Biochemist: The target is a DUF4806 domain-containing protein from Schistosoma.

Target sequence: MKLVLSKFTDRQDPRQFDCGLSSQQFPLSSEEELGTLDACLEHKDVRDRFMAMLTRLMDDDPKTSMRYILSYIMKPEVAINFTLLGTSSKRAIQKCRFYSCARSALTNRFLSSSINEKDLAKLYDMATQSYFHDMRDKVQKRHRRNKEHEQSFVIKDITNSQELFDFP

Starting minibinder: QSEDEEEIRDEILEYLYDLIFFAIEAYIENGNSEELREIVEILMEILEEFMEKYGYDDEDEMEFFLWLIQ

A model of the two together, with the target as the first chain:
């Protein structure tokens, strides 16, 4: 049974990141996968498909749309390796092809007579930096919560109505 | 040891980036308040001094932040 089902899924071999941009590959769980995506995006037909995929994620607001896009592309654990501008140990997302694609797709959607490309770029970059801040905070809260669970018995059934996330 | 110092520097740099972005967002949301612009500029001076002290090239960052508050 399992072997037969395995045969049916062999045409979707996940071991090789394929530039077909299968939704099953997202969100990406490693920087290595991001590097592969960026290499695929050297090809215009892949970029066009990627931008079309991202367009389907958009909301009516540019900042919200960028946050949805970033959440789709990468898991929080990957996102914490980035900042907008970069540091010694963290990568600058501004230098990544997938980010350029995201900005282009957003501009295609939101450019109008009331807001120009430069103003849109400001909105995207501000949303992106805020997103990375939030992801660092989210991952840190998860690690803190996990550590507390490991250090104490998990008498947790009453904790479903648990505290708001604005607690440390 | 120098790796610990670099990690601390990177954390400080990230924090300064976050502060400047939050201040810029507040500046814009409050009608380009002159008081908030002054706060942004002070934070940018702090970042500039930090980057120069540790040998970072700060020209692109300063230009970028100035672009954001125009």
């Amino acid at each position: 049974m399992k072997l037969v089902l395995s045969k049916f899924t062999d045409r979707q071999d996940p071991r090789q990141f394929d530039c077909g941009l299968s939704s099953q590959q997202f969100p990406l769980s490693s920087e290595e996968e991001l590097g592969t995506l960026d290499a695929c995006l050297e090809h215009k037909d892949v970029r066009d498909r990627f931008m079309a995929m991202l367009t389907r994620l958009m909301d009516d607001d540019p900042k919200t749309s960028m946050r949805y896009i970033l959440s789709y592309i990468m898991k929080p654990e990957v996102a914490i390796n980035f900042t907008l501008l970069g540091t010694s140990s963290k990568r600058a997302i501004q230098k990544c092809r997938f980010y350029s694609c995201a900005r282009s797709a957003l501009t295609n959607r939101f450019l109008s007579s009331s807001i120009n490309e430069k103003d849109l770029a400001k909105l995207y970059d501000m949303a992106t930096q805020s997103y990375f801040h939030d992801m660092r905070d989210k991952v840190q809260k998860r690690h803190r919560r996990n550590k507390e669970h490991e250090q104490s018995f998990v008498i947790k059934d009453i904790t479903n109505s648990q505290e708001l996330f604005d607690f440390p | 040891q120098s790796e610990d110092e670099e990690e601390i520097r990177d954390e400080i740099l990230e924090y300064l980036y976050d502060l400047i972005f939050f201040a810029i967002e507040a500046y814009i949301e409050n009608g380009n308040s002159e008081e908030l612009r002054e706060i942004v500029e002070i934070l940018m001076e702090i970042l500039e001094e930090f980057m120069e002290k540790y040998g970072y090239d700060d020209e692109d960052e300063m230009e970028f932040f100035l672009w954001l508050i125009q």

Structural biologist: Every structure and outcome here is a computed prediction, with no experimental confirmation.

Biochemist: The first trial makes binder changes E14Y and I24L, in helix 1. E14 touches target T83 and R136 and forms a salt bridge with K90; I24 meets target M126. Better binder, worse, or equivalent?

Structural biologist: Equivalent, as predicted, so the parent stays. The binder docks differently, with Y14 against target H133, D134 and D137 and hydrogen-bonded to D134. L24 only grazes target M126.

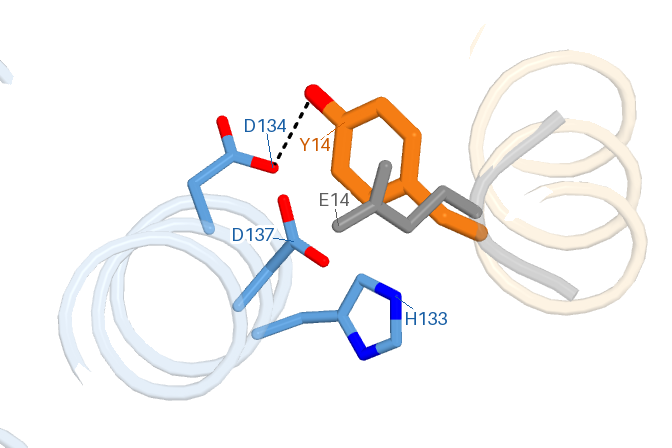
E14Y near target H133, D134 and D137, with the parent overlaid on the new pose (old side chain gray, new orange, target blue). The close-ups each come from a single predicted structure, whose polar contacts are dashed; some don't hold up in repeat predictions, and the text doesn't count them.

Biochemist: In helix 3, F64 rests on target L84, L85 and D125. Would F64Y bind better or worse than the parent?

Structural biologist: Far better in the prediction, and it becomes the parent. The ring keeps those contacts and adds a hydrogen bond to target D125. Tyrosine probably suits this spot because leucines and a carboxylate lie side by side.

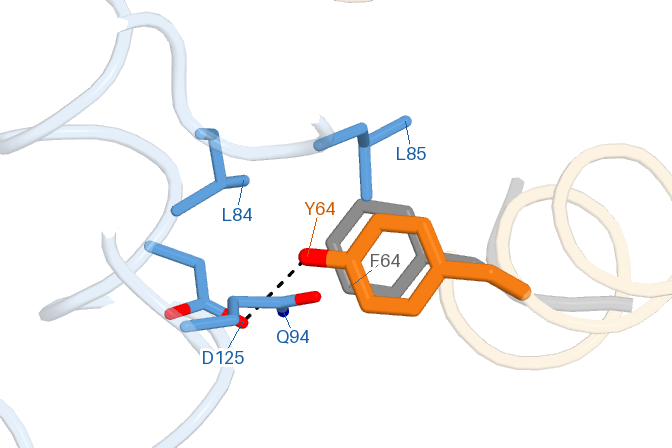
F64Y with target L84, L85, Q94 and D125.

Biochemist: E14 now pairs with target K90 and R136, while terminal Q70 brushes target K118 and K122. What would you anticipate from E14M with Q70E?

Structural biologist: Essentially no change in predicted binding, so neither is kept. M14 lies against target T83, K90 and R136, and E70 gains a salt bridge to target K118. Either the charge at 14 is dispensable or the changes offset each other.

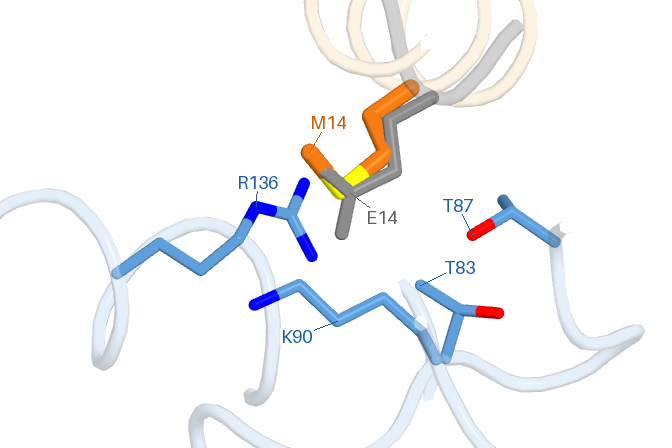
E14M with target T83, T87, K90 and R136.

Biochemist: L13 contacts target T87, and Y64 holds target L84, L85 and D125. Should I expect L13Y with Y64N to boost binding?

Structural biologist: No, expect about the same; the parent stays. In a different pose, Y13 meets target H133, and N64 hydrogen-bonds to target Q129 and the L85 backbone. That says little about asparagine in the original pose.

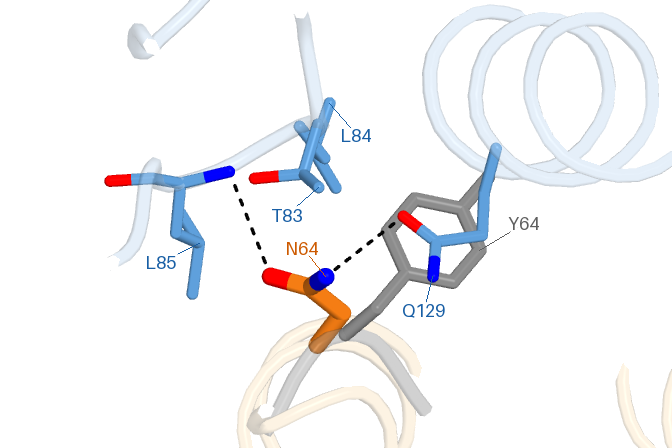
Y64N with target T83, L84, L85 and Q129, the parent overlaid on the new pose.

Biochemist: Do L13V and N32K push affinity up or down? L13 leans on target T87; loop residue N32 has no lasting contact.

Structural biologist: Up, by prediction, and both carry forward. V13 scarcely reaches target T87, and K32 finds no stable partner, so the contacts don't explain the gain.

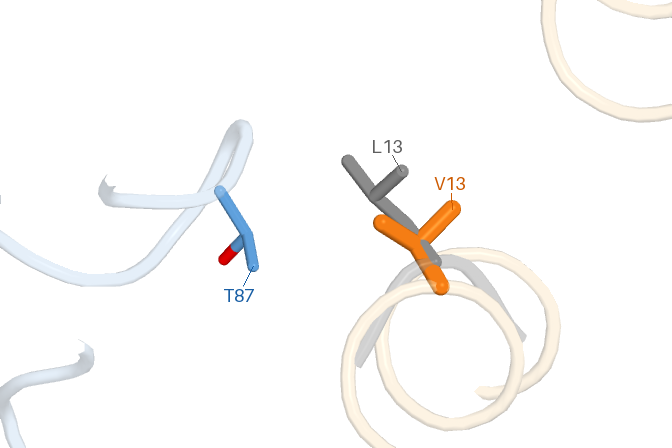
L13V beside target T87.

Biochemist: Y64 bonds to target D125, and L68 contacts target K122. Does Y64M with L68Y improve recognition?

Structural biologist: No, predicted recognition worsens. M64 retains only target L85, while Y68 keeps target K122 and takes over the bond to D125. Supplying that bond from elsewhere may not make up for losing the ring at 64.

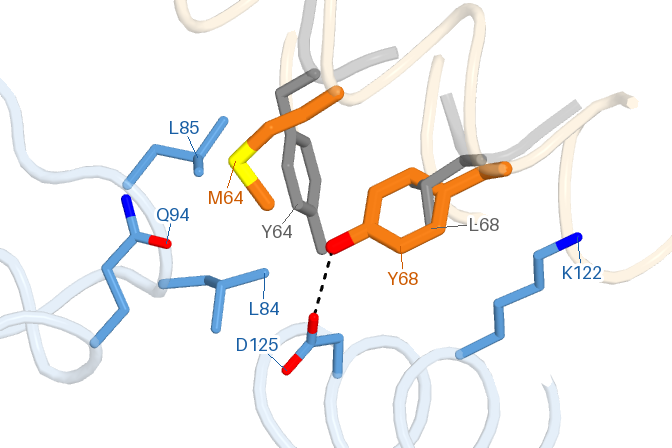
Y64M and L68Y with target L84, L85, Q94, K122 and D125.

Biochemist: D10 hydrogen-bonds to target loop residues T87, S88 and S89; E14 pairs with target K90 and R136. Evaluate D10G with E14Q: better, worse, or equivalent?

Structural biologist: A far worse binder, as modelled. G10 loses the hydrogen bonds, and Q14 touches target T83 and R136 without salt bridges. I suspect the glycine, since earlier variants tolerated an uncharged residue at 14.

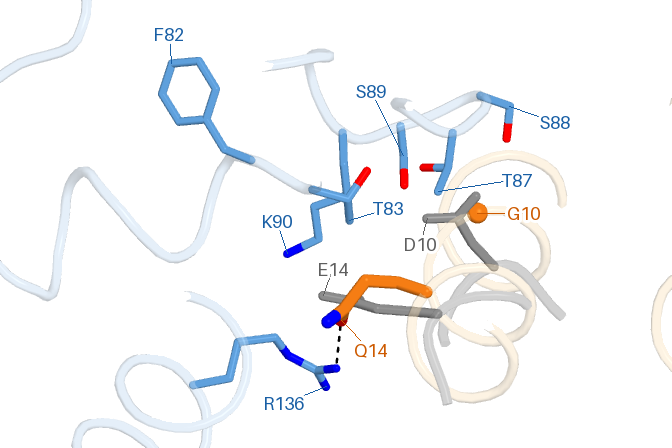
E14Q and D10G with target T83, T87, S88, S89, K90 and R136.

Biochemist: I24 now only skims target M126. Would I24A bind better or worse than the parent?

Structural biologist: Better, by prediction, and it is kept. A24 has no persistent contact, but binder Q70 gains a backbone hydrogen bond to target K122. A smaller side chain may let neighbouring residues settle closer.

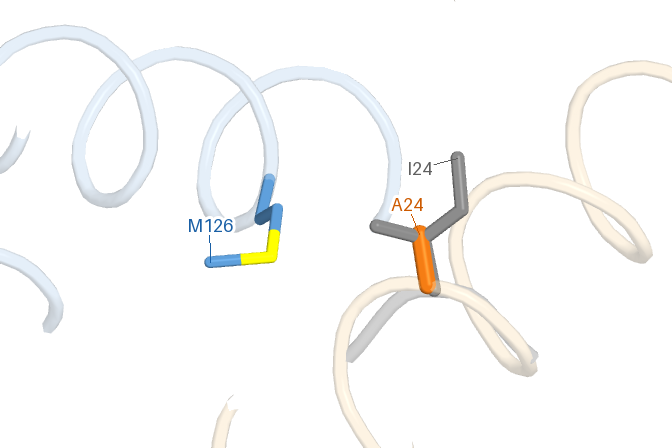
I24A beside target M126.

Biochemist: F21 nestles among target L84, D125, M126 and Q129. What would you anticipate from F21Y?

Structural biologist: A large decline in predicted binding. Y21 keeps target L84 and Q129 but loses D125 and M126. The added hydroxyl probably lacks room or a bonding partner here, unlike the one at 64.

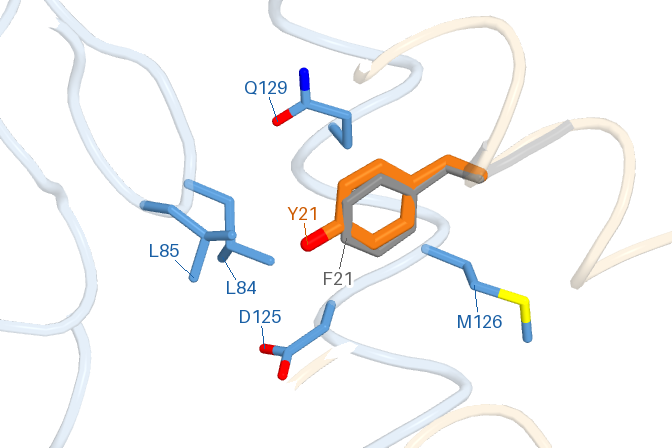
F21Y with target L84, L85, D125, M126 and Q129.

Biochemist: Should I expect a boost from E6Y, D10E, D18V and E61D? E6 and E61 graze target S88 and L85 respectively, D10 grips the target loop, and D18 bonds to target Q129, H133 and R136.

Structural biologist: No, expect a steep decline. Y6 bonds to target S88, D61 meets target L85, and E10 keeps the loop's side chains but loses its backbone. V18 merely touches target H133. The lost polar bonds are plausible causes, though no change is isolated.

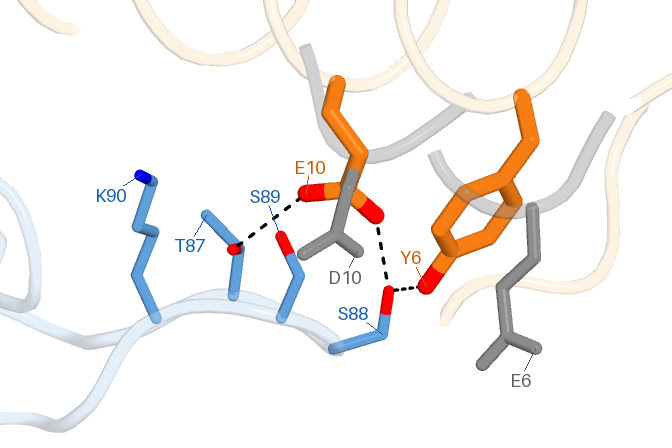
D10E and E6Y with target T87, S88, S89 and K90.

Biochemist: Do E14I, Y15E, I28F and E48K move affinity up or down? E14 pairs with target K90 and R136, Y15 brushes target Q140, I28 meets target M126, and E48, in helix 2, has no regular partner.

Structural biologist: Up, in the prediction, giving a new parent. I14 lies against target T83, K90 and R136, and F28 spans target K122 and M126. E15 and K48 make no lasting contact. Nonpolar contact with the long stems of lysine and arginine may help, but the credit can't be divided.

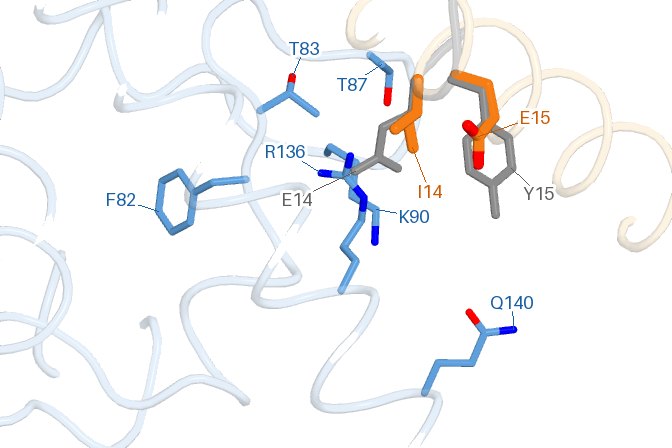
E14I and Y15E with target F82, T83, T87, K90, R136 and Q140.

Biochemist: D18 hydrogen-bonds to target Q129 and H133 and forms a salt bridge with R136. Does D18G improve recognition?

Structural biologist: No, modelled recognition worsens. G18 hardly reaches target Q129, and binder E29 loses its salt bridge to target K63. Aspartate's polar network seems to matter, and glycine may also loosen the helix.

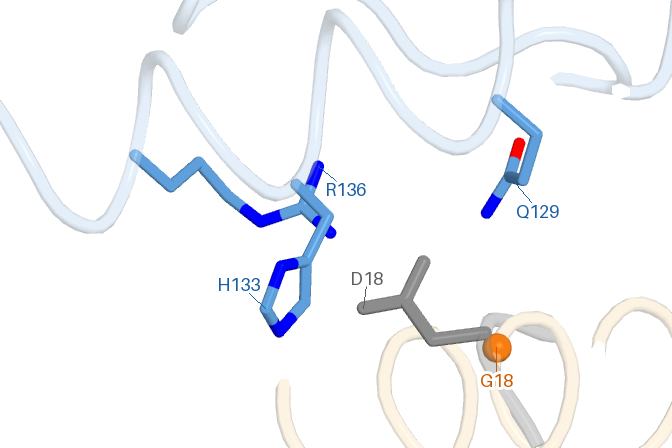
D18G with target Q129, H133 and R136.

Biochemist: E25 pairs with target K63 and touches M126; L68 rests on target K122. Is E25D with L68S better, worse, or equivalent?

Structural biologist: Far worse, by prediction. D25 still pairs with target K63 and S68 touches target K122 and M126, but the binder shifts, and its D10 loses bonds to target T87 and S88. Either shorter side chain might draw it out of register.

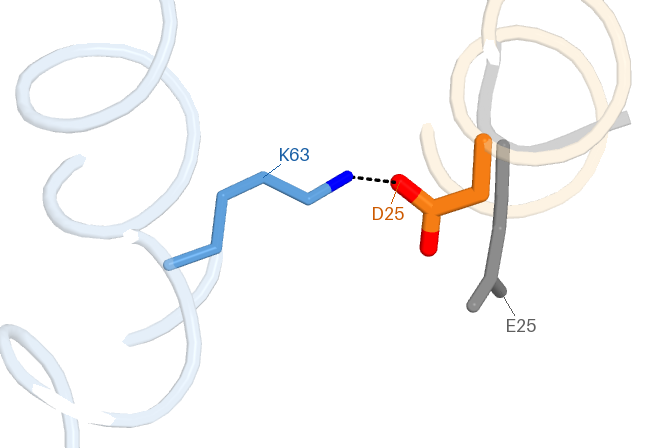
E25D with target K63, the parent overlaid on the new pose.

Biochemist: E29 also pairs with target K63, while E49 has no stable contact. Would E29K with E49I bind better or worse than the parent?

Structural biologist: Far worse, as modelled. The binder docks differently, with K29 against target S114 and I115. Repulsion from target K63 is a likely cause, although E49I could contribute.

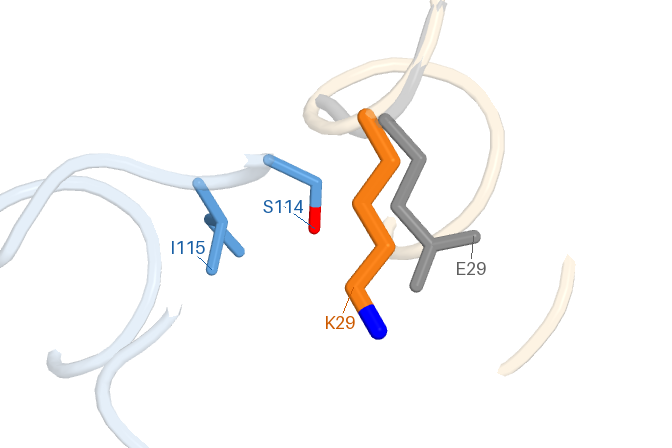
E29K with target S114 and I115, the parent overlaid on the new pose.

Biochemist: Back to D18 and its bonds to target Q129, H133 and R136. What would you anticipate from D18H?

Structural biologist: A large predicted decline, with no reliable placement of the binder. There are no new contacts to interpret, but histidine is bulkier and lacks the negative charge that probably suits target R136.

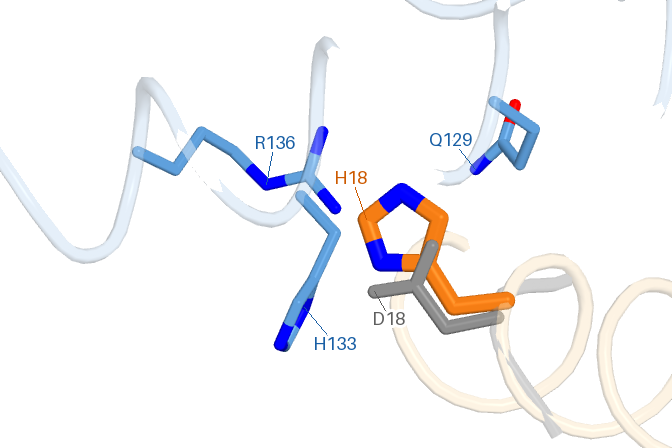
D18H overlaid on the parent's pose, with target Q129, H133 and R136.

Biochemist: Y17 lies across target T83, L85 and T87 and hydrogen-bonds to the G86 backbone. Should I expect Y17I to boost binding?

Structural biologist: No, expect a sharp drop. The pose shifts, I17 meets target H133, and binder I14 loses target T83. The branched side chain may fit the loop poorly.

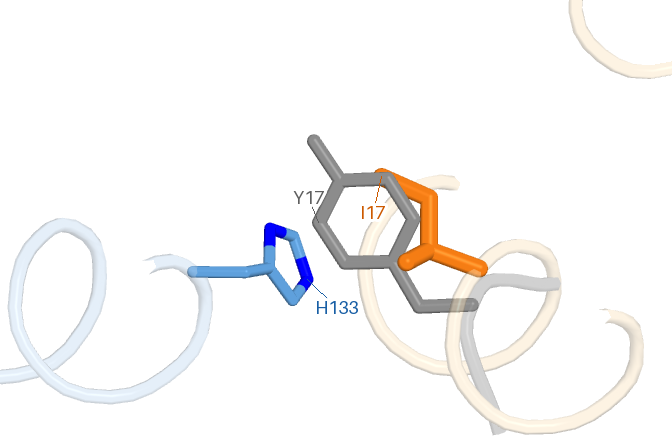
Y17I with target H133, the parent overlaid on the new pose.

Biochemist: With Y17 on that loop and L68 on target K122, do Y17F and L68I push affinity up or down?

Structural biologist: Far down, in the prediction. In a different pose, F17 meets target S130 and H133, and I68 contacts target K122 and M126. Losing the hydroxyl may release the loop, but this trial doesn't separate the changes.

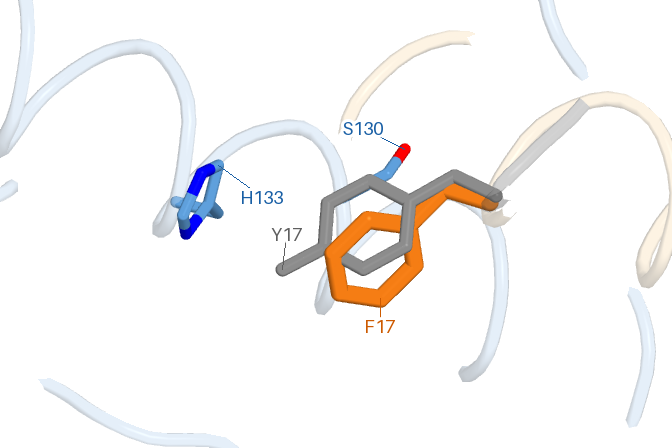
Y17F with target S130 and H133, the parent overlaid on the new pose.

Biochemist: Does Y17E, replacing the same loop-binding tyrosine, improve recognition?

Structural biologist: No, predicted recognition is about the same, and the parent stays. E17 only skims the loop and target Q129, while binder I14 gains target T87 and binder F22 gains target H133. So the ring isn't indispensable. Perhaps the position prefers a polar group, or those new contacts compensate.

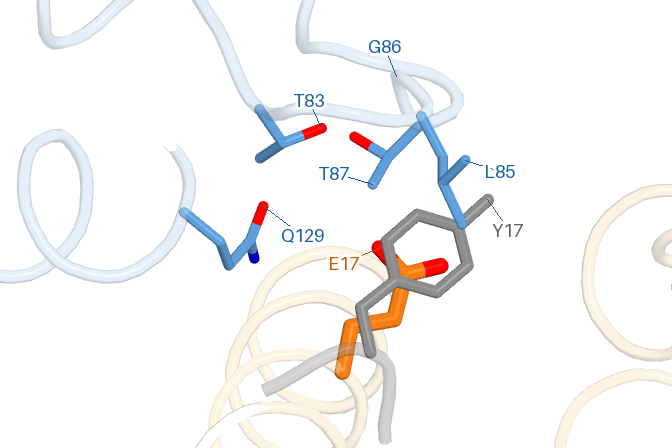
Y17E with target T83, L85, G86, T87 and Q129.

Biochemist: V13 makes only glancing contact with target T87. Evaluate V13N: better, worse, or equivalent?

Structural biologist: Far worse, as predicted, and the binder finds no dependable pose. So slight a contact doesn't explain that. A nonpolar residue here may support the binder's own fold.

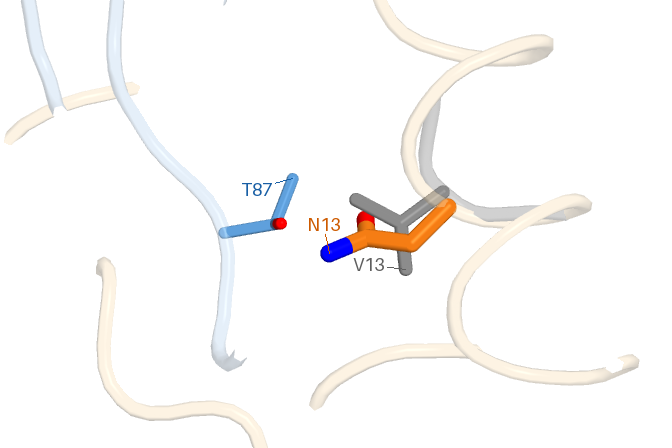
V13N overlaid on the parent's pose, beside target T87.

Biochemist: Which design comes out best?

Structural biologist: The one carrying L13V, E14I, Y15E, I24A, I28F, N32K, E48K and F64Y. It is predicted to bind far better than the start, with a confidently modelled interface.

Final sequence: QSEDEEEIRDEIVIELYDLIFFAAEAYFENGKSEELREIVEILMEILKEFMEKYGYDDEDEMEYFLWLIQ

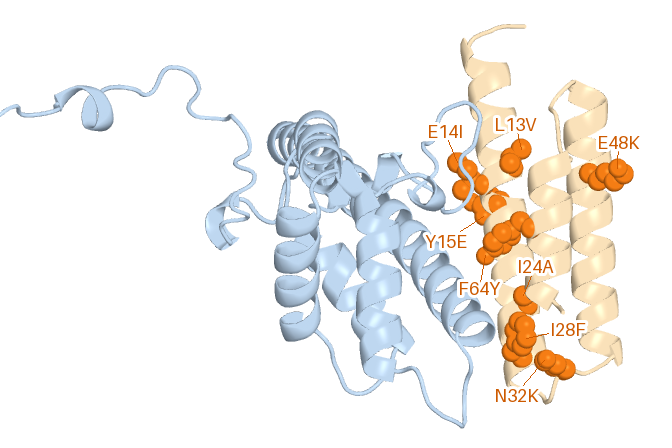
The final complex, with the target pale blue, the binder pale orange and the changed side chains as orange spheres.

Biochemist: What does this target want from a binder?

Structural biologist: The predictions favor acidic anchors along helix 1: D10 for the target's T87 to S89 loop, D18 for target Q129, H133 and R136, and E25 and E29 for target K63. They also favor an aromatic centre, with F21 against target L84 and M126, and Y64 covering target L84 and L85 while bonding to D125. Binder F28, W67 and L68 gather around target K122. Alanine is preferred to isoleucine at 24, position 14 can be nonpolar, and 17 accepts tyrosine or glutamate.

Single changes argue against tyrosine at 21, glycine or histidine at 18, isoleucine at 17 and asparagine at 13. Combined changes warn, less certainly, against replacing D10, shortening E25, reversing the charge at 29, or placing phenylalanine at 17 or methionine at 64.